Researcher: The target is an FAD-binding FR-type domain-containing protein from Actinomycetes: MNERFHALRVSEVIVETEDARSLVFDVPDDLTEEFRYRPGQFLTLHLPGTDRGTVTRCYSLSSSPHTSDPLMVTVKRTPSGRVSDWLLRSVRPGSVVHVQPPSGRFTPASLDGDFLLLAAGSGITPVISITKSVLAAGAGRVTLVYANRDERSVIFAERLGRLAAAHPDRFAVVHWLESLQGLPDAARLRTLAEPFRDRDVFVCGPGPFVAGAVGALERLGVPRERTHLEEFRPPGGAGGPDAPAGRGPSAARPACATRLQAVLP

The starting binder is a nanobody, numbered sequentially along its chain: DVQLVESGGGLVQPGGSLRLSCAASESISNIFQMAWYRQGPGEQRELVAVIDLLGITSYADSVKGRFTISRDNAKNMVYLLMSNLRPEDTAVYYCNRLGRGPWGQGTQVTVSS

Predicted structure:
């Protein structure tokens, strides 16, 4: 467990959607090794809180270690999330953020296989890191099923389109838009996933999405050894105005269930 | 990148019909989802219709039953057949991959009595 926070400077803030920003970090040369990571891992940010002084939040890296991407996380504002709102309103190029080195187990064992990726909302952040990495350094195919509220809320819409255009035989994106198609149910997810049931599967998103995807994959006979899940959870026990009261669709928080259990008593 | 050129717009009376066309400069056979969007005066661009490679279509509630999206991969064409047009359908119409910019010039549809 890494217990040291490092002060990293934000070199760039990229507007992804109305409610989402990417934060690009400068990594000093003496921290290069400590900040090496695998696709699908996350950073732990130490942020201003309210009643406890500070809070800890995990954000998946949306950059790839197999490309020329700088170290980057992507944050989506949640309707009741004061910390994510503060990040979007207050963090600028030149801001300093305290960050623990990369961690997490939501990462492919090999980049050479074929993948089915199921993402909803901000669950795209570890998923695009895996996608970029497989396309850059692996040989296999990637199919992404990506669920969002509406077309305007799709994080990385243009970037995913460019990746698909650059890799027409290796990468396909299937968008599910609730505004046209309703909530994705297990039966529709099963239909979309069925051609890819022999692949390694990564699922990231809110609890209801993950549950529906698990149900679909079980019906298709996908073994647990090939099924990798990461779910968004509210931070445990923080209290105060910054405590999540509820989660809207496409929550900005990465799936940090084990990190939430490690957050302050 | 595939270049997309929209055409077929024009002035039409309420209740009339138009067929919009979208010509692609390269093959669209590998583009899983194609879409039509529209943008009315002072409004944000909105998604109107989607069609995938399996032929499955989805429509915004405001156009269901009146609009039909289709694609012809052999000709690299996407179409929007608009029927029973209303003044609120007045907009610039754009074709694209679902979830992608940049945008073409679009084609103006004006529904006026």
């Amino acid at each position: 467990m890494n217990e040291r926070f490092h002060a990293l400077r934000v070199s760039e803030v990229i507007v992804e959607t109305e409610d989402a920003r990417s934060l690009v970090f400068d990594v000093p040369d003496d921290l290069t090794e400590e900040f090496r990571y695998r696709p699908g891992q996350f950073l732990t940010l130490h942020l201003p809180g309210t009643d406890r002084g500070t809070v800890t939040r995990c954000y998946s890296l949306s950059s790839s270690p197999h490309t020329s991407d700088p170290l980057m996380v992507t944050v989506k504002r949640t309707p009741s999330g004061r910390v994510s709102d503060w990040l979007l309103r207050s963090v600028r190029p030149g801001s300093v953020v305290h960050v623990q080195p990369p961690s997490g187990r939501f990462t492919p064992a090999s980049l050479d296989g074929d993948f089915l990726l199921l993402a909803a909302g901000s669950g795209i952040t570890p998923v695009i890191s895996i996608t970029k990495s497989v396309l850059a350094a692996g040989a296999g195919r990637v199919t992404l099923v990506y669920a969002n509220r509406d077309e305007r809320s799709v994080i990385f819409a243009e970037r995913l389109g460019r990746l698909a255009a650059a890799h027409p035989d290796r990468f396909a994106v299937v968008h599910w838009l609730e505004s046209l198609q309703g909530l994705p149910d297990a039966a529709r997810l099963r239909t979309l996933a069925e051609p890819f049931r022999d692949r390694d599967v990564f699922v990231c998103g809110p609890g209801p999405f993950v549950a529906g995807a698990v149900g679909a994959l079980e019906r298709l006979g996908v073994p647990r050894e090939r099924t990798h899940l990461e779910e968004f959870r509210p931070p445990g026990g923080a209290g105060g105005p910054d405590a999540p009261a509820g989660r809207g669709p496409s929550a900005a928080r990465p799936a940090c269930a084990t990190r939430l259990q490690a957050v302050l008593p | 990148d595939v270049q997309l050129v929209e055409s077929g717009g024009g002035l039409v009376q309420p209740g009339g019909s138009l067929r919009l066309s979208c010509a692609a400069s390269e093959s669209i056979s590998n583009i899983f989802q194609m879409a039509w969007y529209r943008q009315g005066p002072g409004e944000q661009r909105e998604l109107v219709a989607v069609i995938d490679l399996l032929g499955i279509t989805s429509y915004a509630d405001s156009v269901k039953g009146r609009f039909t999206i289709s694609r012809d991969n052999a000709k690299n064409m996407v179409y929007l057949l608009m029927s029973n047009l209303r003044p609120e359908d007045t907009a610039v119409y754009y074709c694209n991959r679902l979830g992608r910019g940049p945008w073409g010039q679009g084609t103006q549809v004006t529904v006026s009595s």

Modeller: All the structures and binding changes here are computed predictions, not measurements.

Researcher: Which way does F32->L shift predicted affinity for the target?

Modeller: Downward. This trades an aromatic ring in the binder's CDR1 for a smaller, branched side chain. Neither version has a reliable placement on the target, so the drop is uncertain and no contact explains it. The starting design remains the running best.

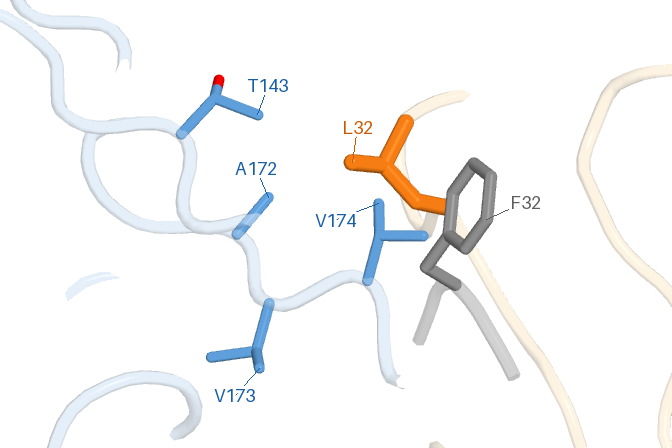
F32->L near target T143 and A172 to V174, with the old side chain gray, the new one orange and target residues blue. Here and below, any dashes link polar atoms that lie close in one sampled model; the text counts only contacts that most of the models share.

Researcher: Does P102->F make the binder stickier?

Modeller: No, it is predicted to be less sticky. A rigid proline in CDR3 gives way to a large aromatic residue, but the binding position stays unresolved, so the cause is unclear.

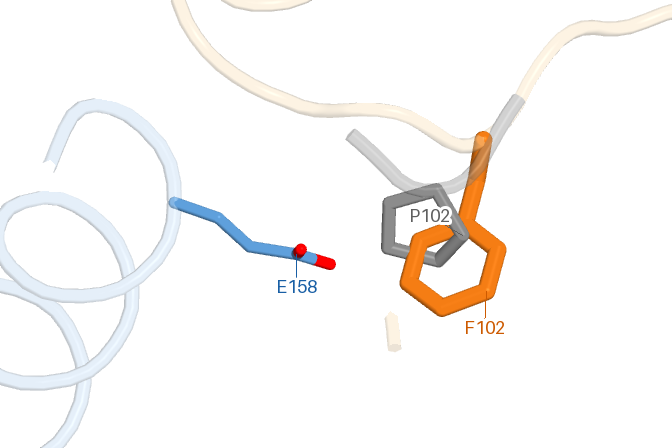
P102->F with target E158.

Researcher: I only have budget for mutants that improve binding. Does V50->Y qualify?

Modeller: It doesn't; predicted binding goes down. Tyrosine adds bulk and a hydroxyl to CDR2, with no dependable contacts before or after to account for the result.

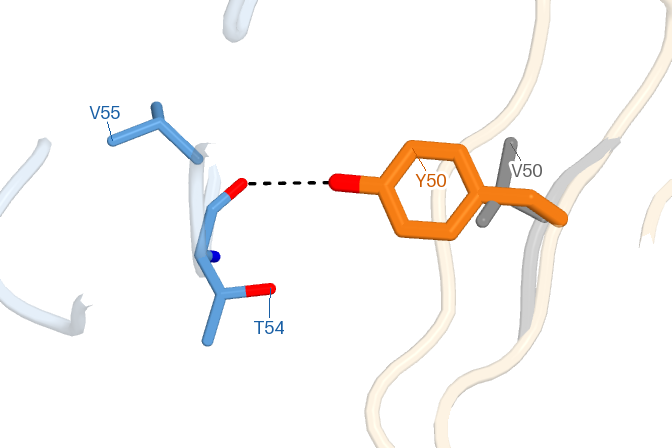
V50->Y near target T54 and V55, with the old binder laid onto the new pose.

Researcher: Is L98->F bad news for binding?

Modeller: Yes, the prediction is unfavorable. This CDR3 position stays hydrophobic and grows larger, but how the binder meets the target is still in doubt.

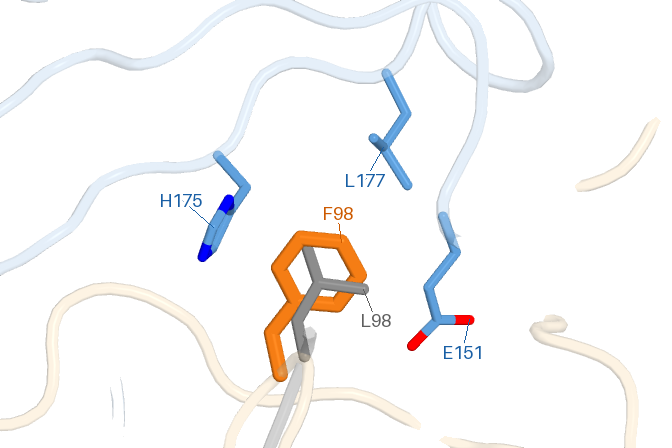
L98->F with target E151, H175 and L177.

Researcher: Where does R97->L move affinity?

Modeller: Down, in the prediction. It removes a positive charge at the start of CDR3. With neither version convincingly placed, I can't tie the drop to a lost interaction.

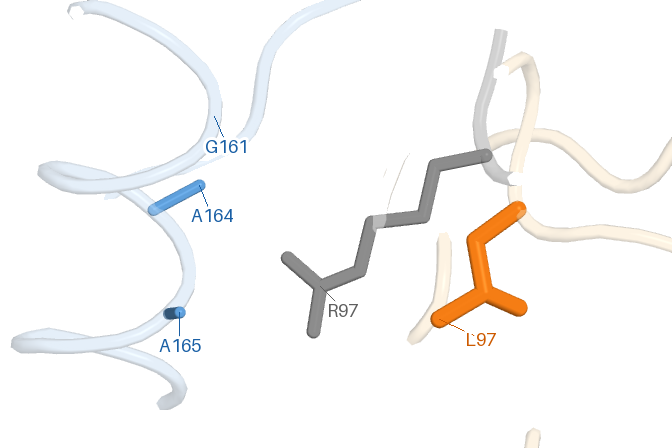
R97->L with target G161, A164 and A165.

Researcher: Is the binder any stickier with S58->R?

Modeller: No, less sticky as modelled. A long, charged side chain replaces a small serine in CDR2, and again there is no trustworthy pose to interpret. The starting design is still the running best.

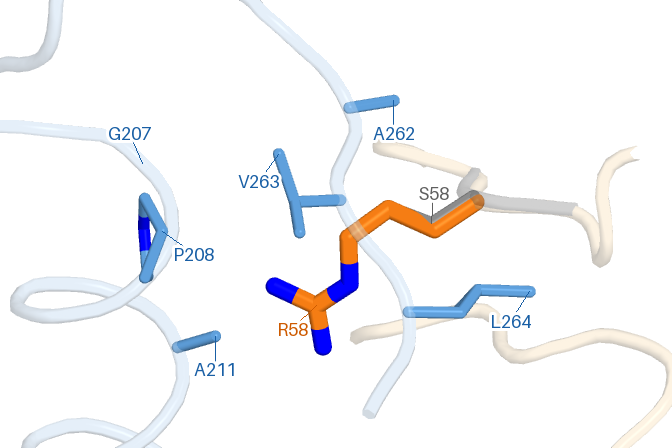
S58->R near target G207, P208, A211 and A262 to L264, with the old binder laid onto the new pose.

Researcher: Does F32->P earn a place in my budget?

Modeller: It does; predicted binding goes up, and this mutant becomes the running best. The binder now takes a defined position, with its P32 just grazing the target strand at A172, V173 and V174. Such light contact seems too little to explain the gain. Since leucine did not help here, I infer that proline's restricted backbone matters, perhaps by shaping CDR1 so that the neighboring Q33 can meet the strand.

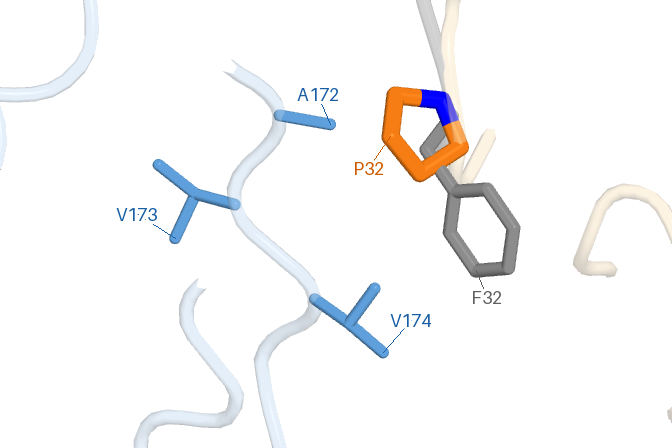
F32->P with target A172, V173 and V174.

Researcher: Does Q33->D spell trouble for binding?

Modeller: Yes, predicted binding falls sharply. The binder's Q33 lies against target V174 and H175 and makes a hydrogen bond to the H175 backbone. With aspartate, the whole placement becomes uncertain. Aspartate is shorter, negatively charged and normally unable to donate a side-chain hydrogen bond, so it probably cannot take over from glutamine's amide. Q33 stays.

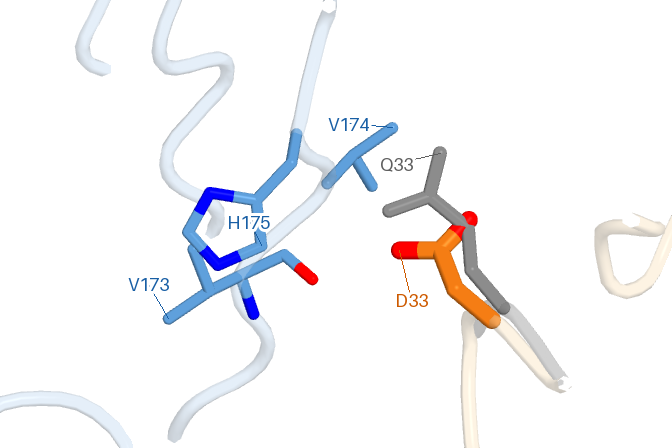
Q33->D near target V173, V174 and H175, with the mutant laid onto the earlier design's pose.

Researcher: In which direction does S58->T take affinity?

Modeller: Downward; affinity likely drops. The binder's S58 rests against L180, in a target helix, and the threonine mutant has no reliable pose. Threonine keeps the hydroxyl but adds a methyl branch, which may fit poorly there. That is tentative, though arginine, also larger, was disfavored in the starting design.

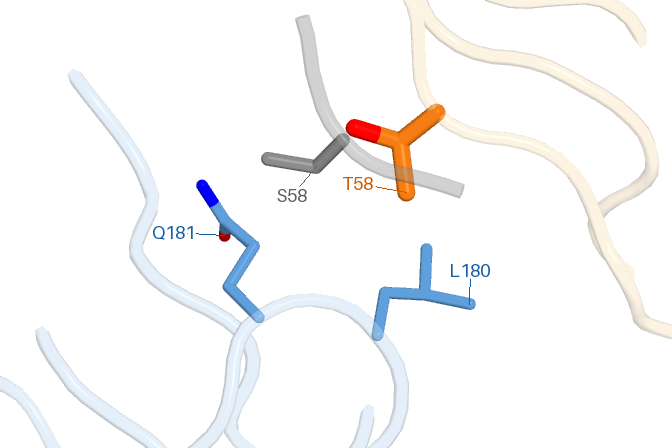
S58->T with target L180 and Q181.

Researcher: Does P32->N give a stickier binder?

Modeller: No, it is predicted to be much less sticky. The light touch on target A172 to V174 gives way to an unresolved binding position. Asparagine is polar and allows more backbone freedom, so CDR1 may lose the shape that proline supports.

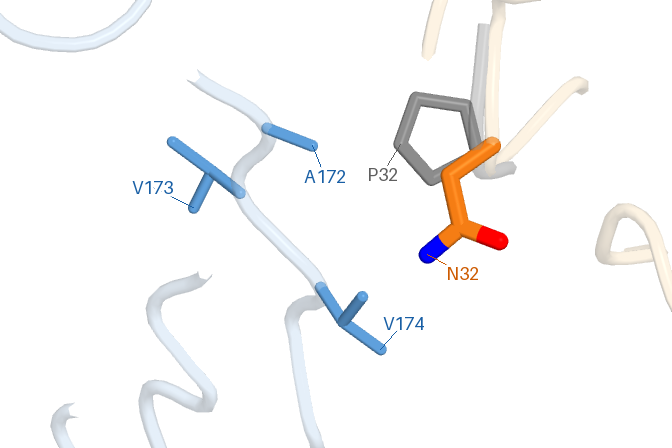
P32->N near target A172, V173 and V174, with the mutant laid onto the earlier design's pose.

Researcher: Is P32->D worth paying for?

Modeller: No; predicted binding drops steeply, and the placement beside that strand is again no longer dependable. Charge alone is an unlikely explanation, because neutral asparagine fares badly too. Phenylalanine, leucine, asparagine and aspartate all lack proline's backbone ring, and none yields a settled pose. The running best keeps P32.

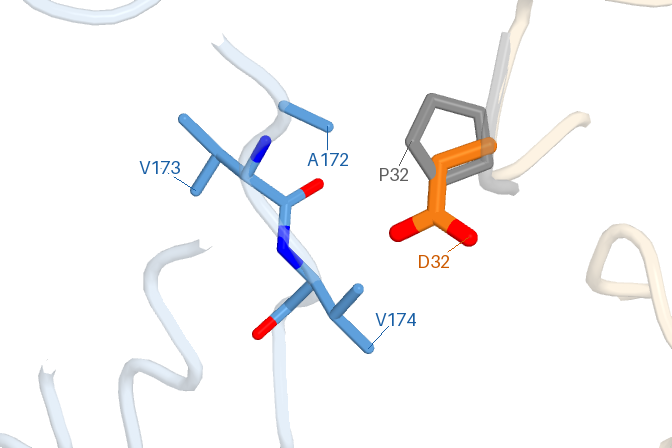
P32->D near target A172, V173 and V174, with the mutant laid onto the earlier design's pose.

Researcher: Is G99->L bad news?

Modeller: No, it's very good news: predicted binding rises greatly. In CDR3, glycine only brushes target E151, A157 and H175, whereas leucine settles against E151, V154 and H175. It probably fills space that glycine leaves empty, covering the valine, the histidine ring and the nonpolar stem of the glutamate.

Other contacts shift too. The binder's Y37 loses its hydrogen bond and packing with target E151, while binder L47 gains a backbone hydrogen bond to that residue. Binder R100 also comes to rest on target G161. The running best now carries F32->P/G99->L.

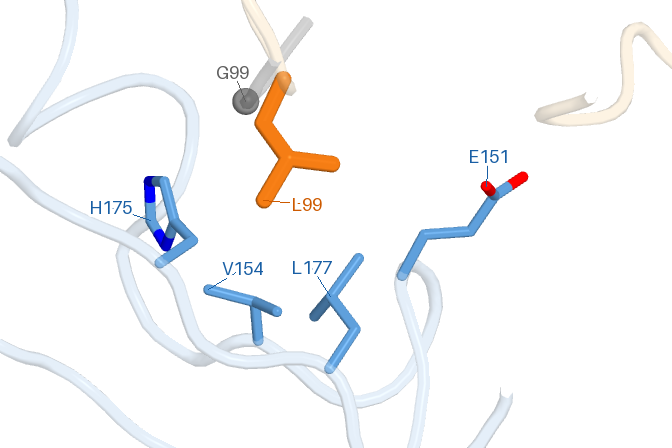
G99->L with target E151, V154, H175 and L177.

Researcher: Which way does L99->I push affinity?

Modeller: Neither way; affinity is likely about unchanged. Isoleucine keeps leucine's target partners and also reaches A157 and L177. The binder's Y37 regains its packing and hydrogen bond with target E151, while the L47 backbone bond disappears. Touching more residues brings no clear benefit, perhaps because leucine already fills the useful space. L99 stays.

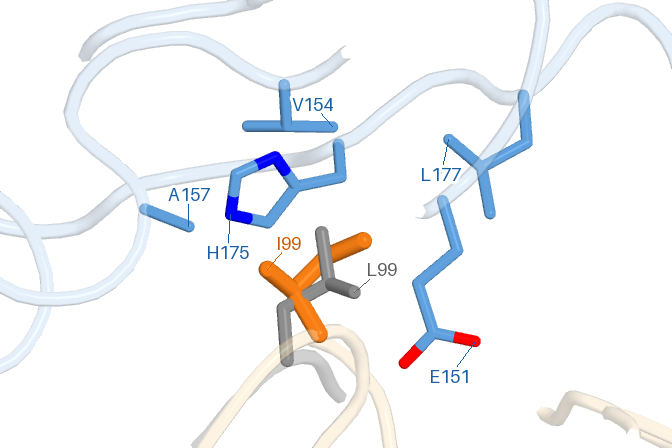
L99->I with target E151, V154, A157, H175 and L177.

Researcher: Does L99->M add stickiness?

Modeller: No, it is predicted to be about equally sticky. Methionine meets the same target residues, E151, V154 and H175. With three differently shaped side chains performing alike, this spot seems to want moderate hydrophobic bulk more than an exact shape. The running best is unchanged.

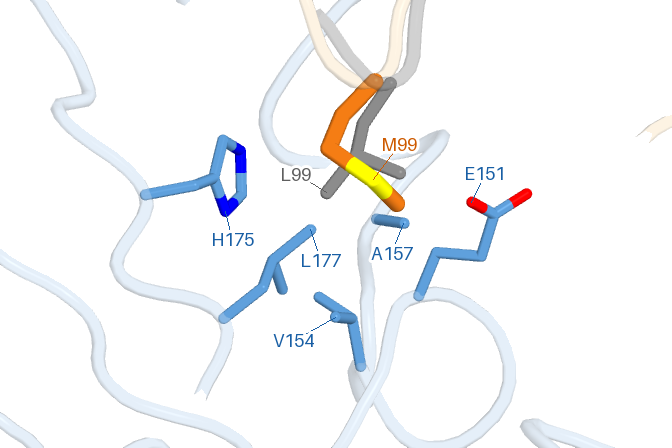
L99->M with target E151, V154, A157, H175 and L177.

Researcher: Does R100->Y qualify for the budget?

Modeller: It qualifies; predicted binding goes up. Arginine at this CDR3 position leans on target G161 alone, while tyrosine lies along the helix across E158, G161, R162 and A165. Glycine and alanine leave a low patch on a helix surface, which plausibly suits a flat ring. Removing a positive charge near target R162 may also help. The gain comes despite losing the backbone hydrogen bond from binder L47 to target E151. Y100 joins the running best.

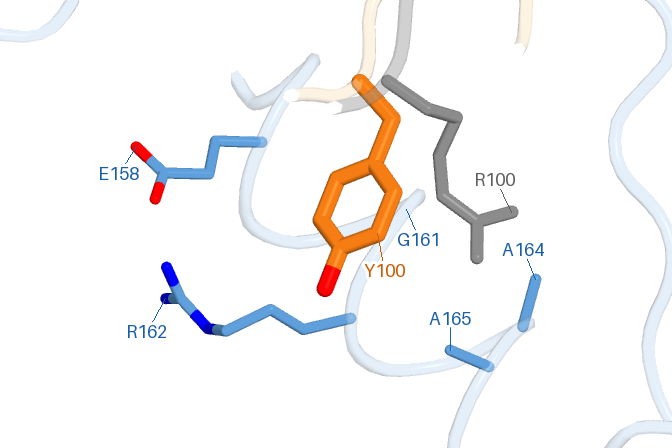
R100->Y with target E158, G161, R162, A164 and A165.

Researcher: Is V50->W bad news for the binder?

Modeller: Yes, predicted binding weakens. The binder's V50 only skims target L180. Tryptophan presses against L180 and Q181, and binder P32 sits more closely on target A172 and V174, so the added contacts don't explain the loss. A large ring may disturb the fit, which would be consistent with the less certain tyrosine result. V50 stays.

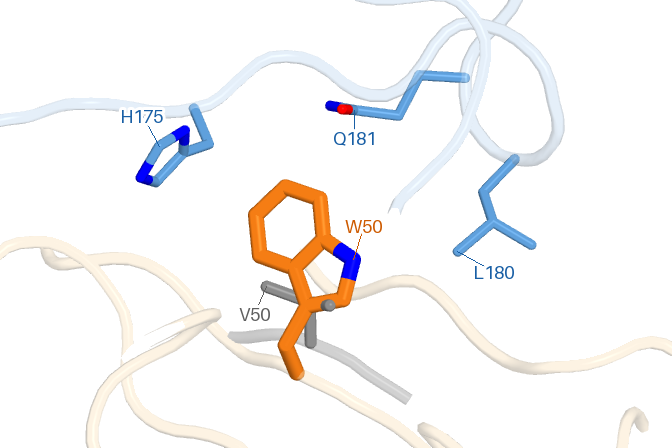
V50->W with target H175, L180 and Q181.

Researcher: Which design comes out best overall?

Modeller: The one carrying F32->P/G99->L/R100->Y. It is predicted to bind far better than the starting design, and its modelled interface is well defined.

Its sequence is: DVQLVESGGGLVQPGGSLRLSCAASESISNIPQMAWYRQGPGEQRELVAVIDLLGITSYADSVKGRFTISRDNAKNMVYLLMSNLRPEDTAVYYCNRLLYGPWGQGTQVTVSS

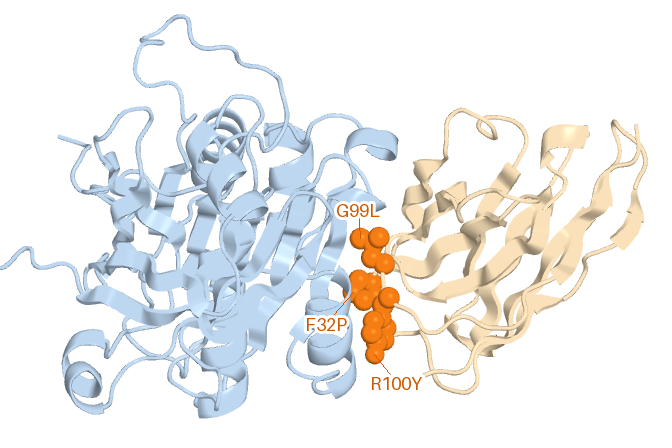
The final complex, with the target pale blue, the binder pale orange and the side chains that differ from the start as orange spheres.

Researcher: What does this target want from a binder?

Modeller: The predictions favor covering the target strand around V174 and H175 together with the nearby helices. On the binder, they favor glutamine at 33, hydrogen bonding to the target's H175 backbone, and proline at 32, probably to shape the loop. Position 99 wants a medium-sized hydrophobic side chain against target E151, V154 and H175; leucine, isoleucine and methionine serve about equally. At 100, tyrosine is favored over arginine for spanning the target helix from E158 to A165.

The binder's framework L47 rests against target E151 and L180, though no mutant tests its importance, and its small S58 also sits on L180. The predictions argue against replacing binder P32, putting aspartate at 33, leaving glycine at 99, enlarging S58 or placing a big aromatic ring at 50. They favor filling the space at 99 and covering the helix from 100, but extra contacts alone do not reliably improve predicted binding.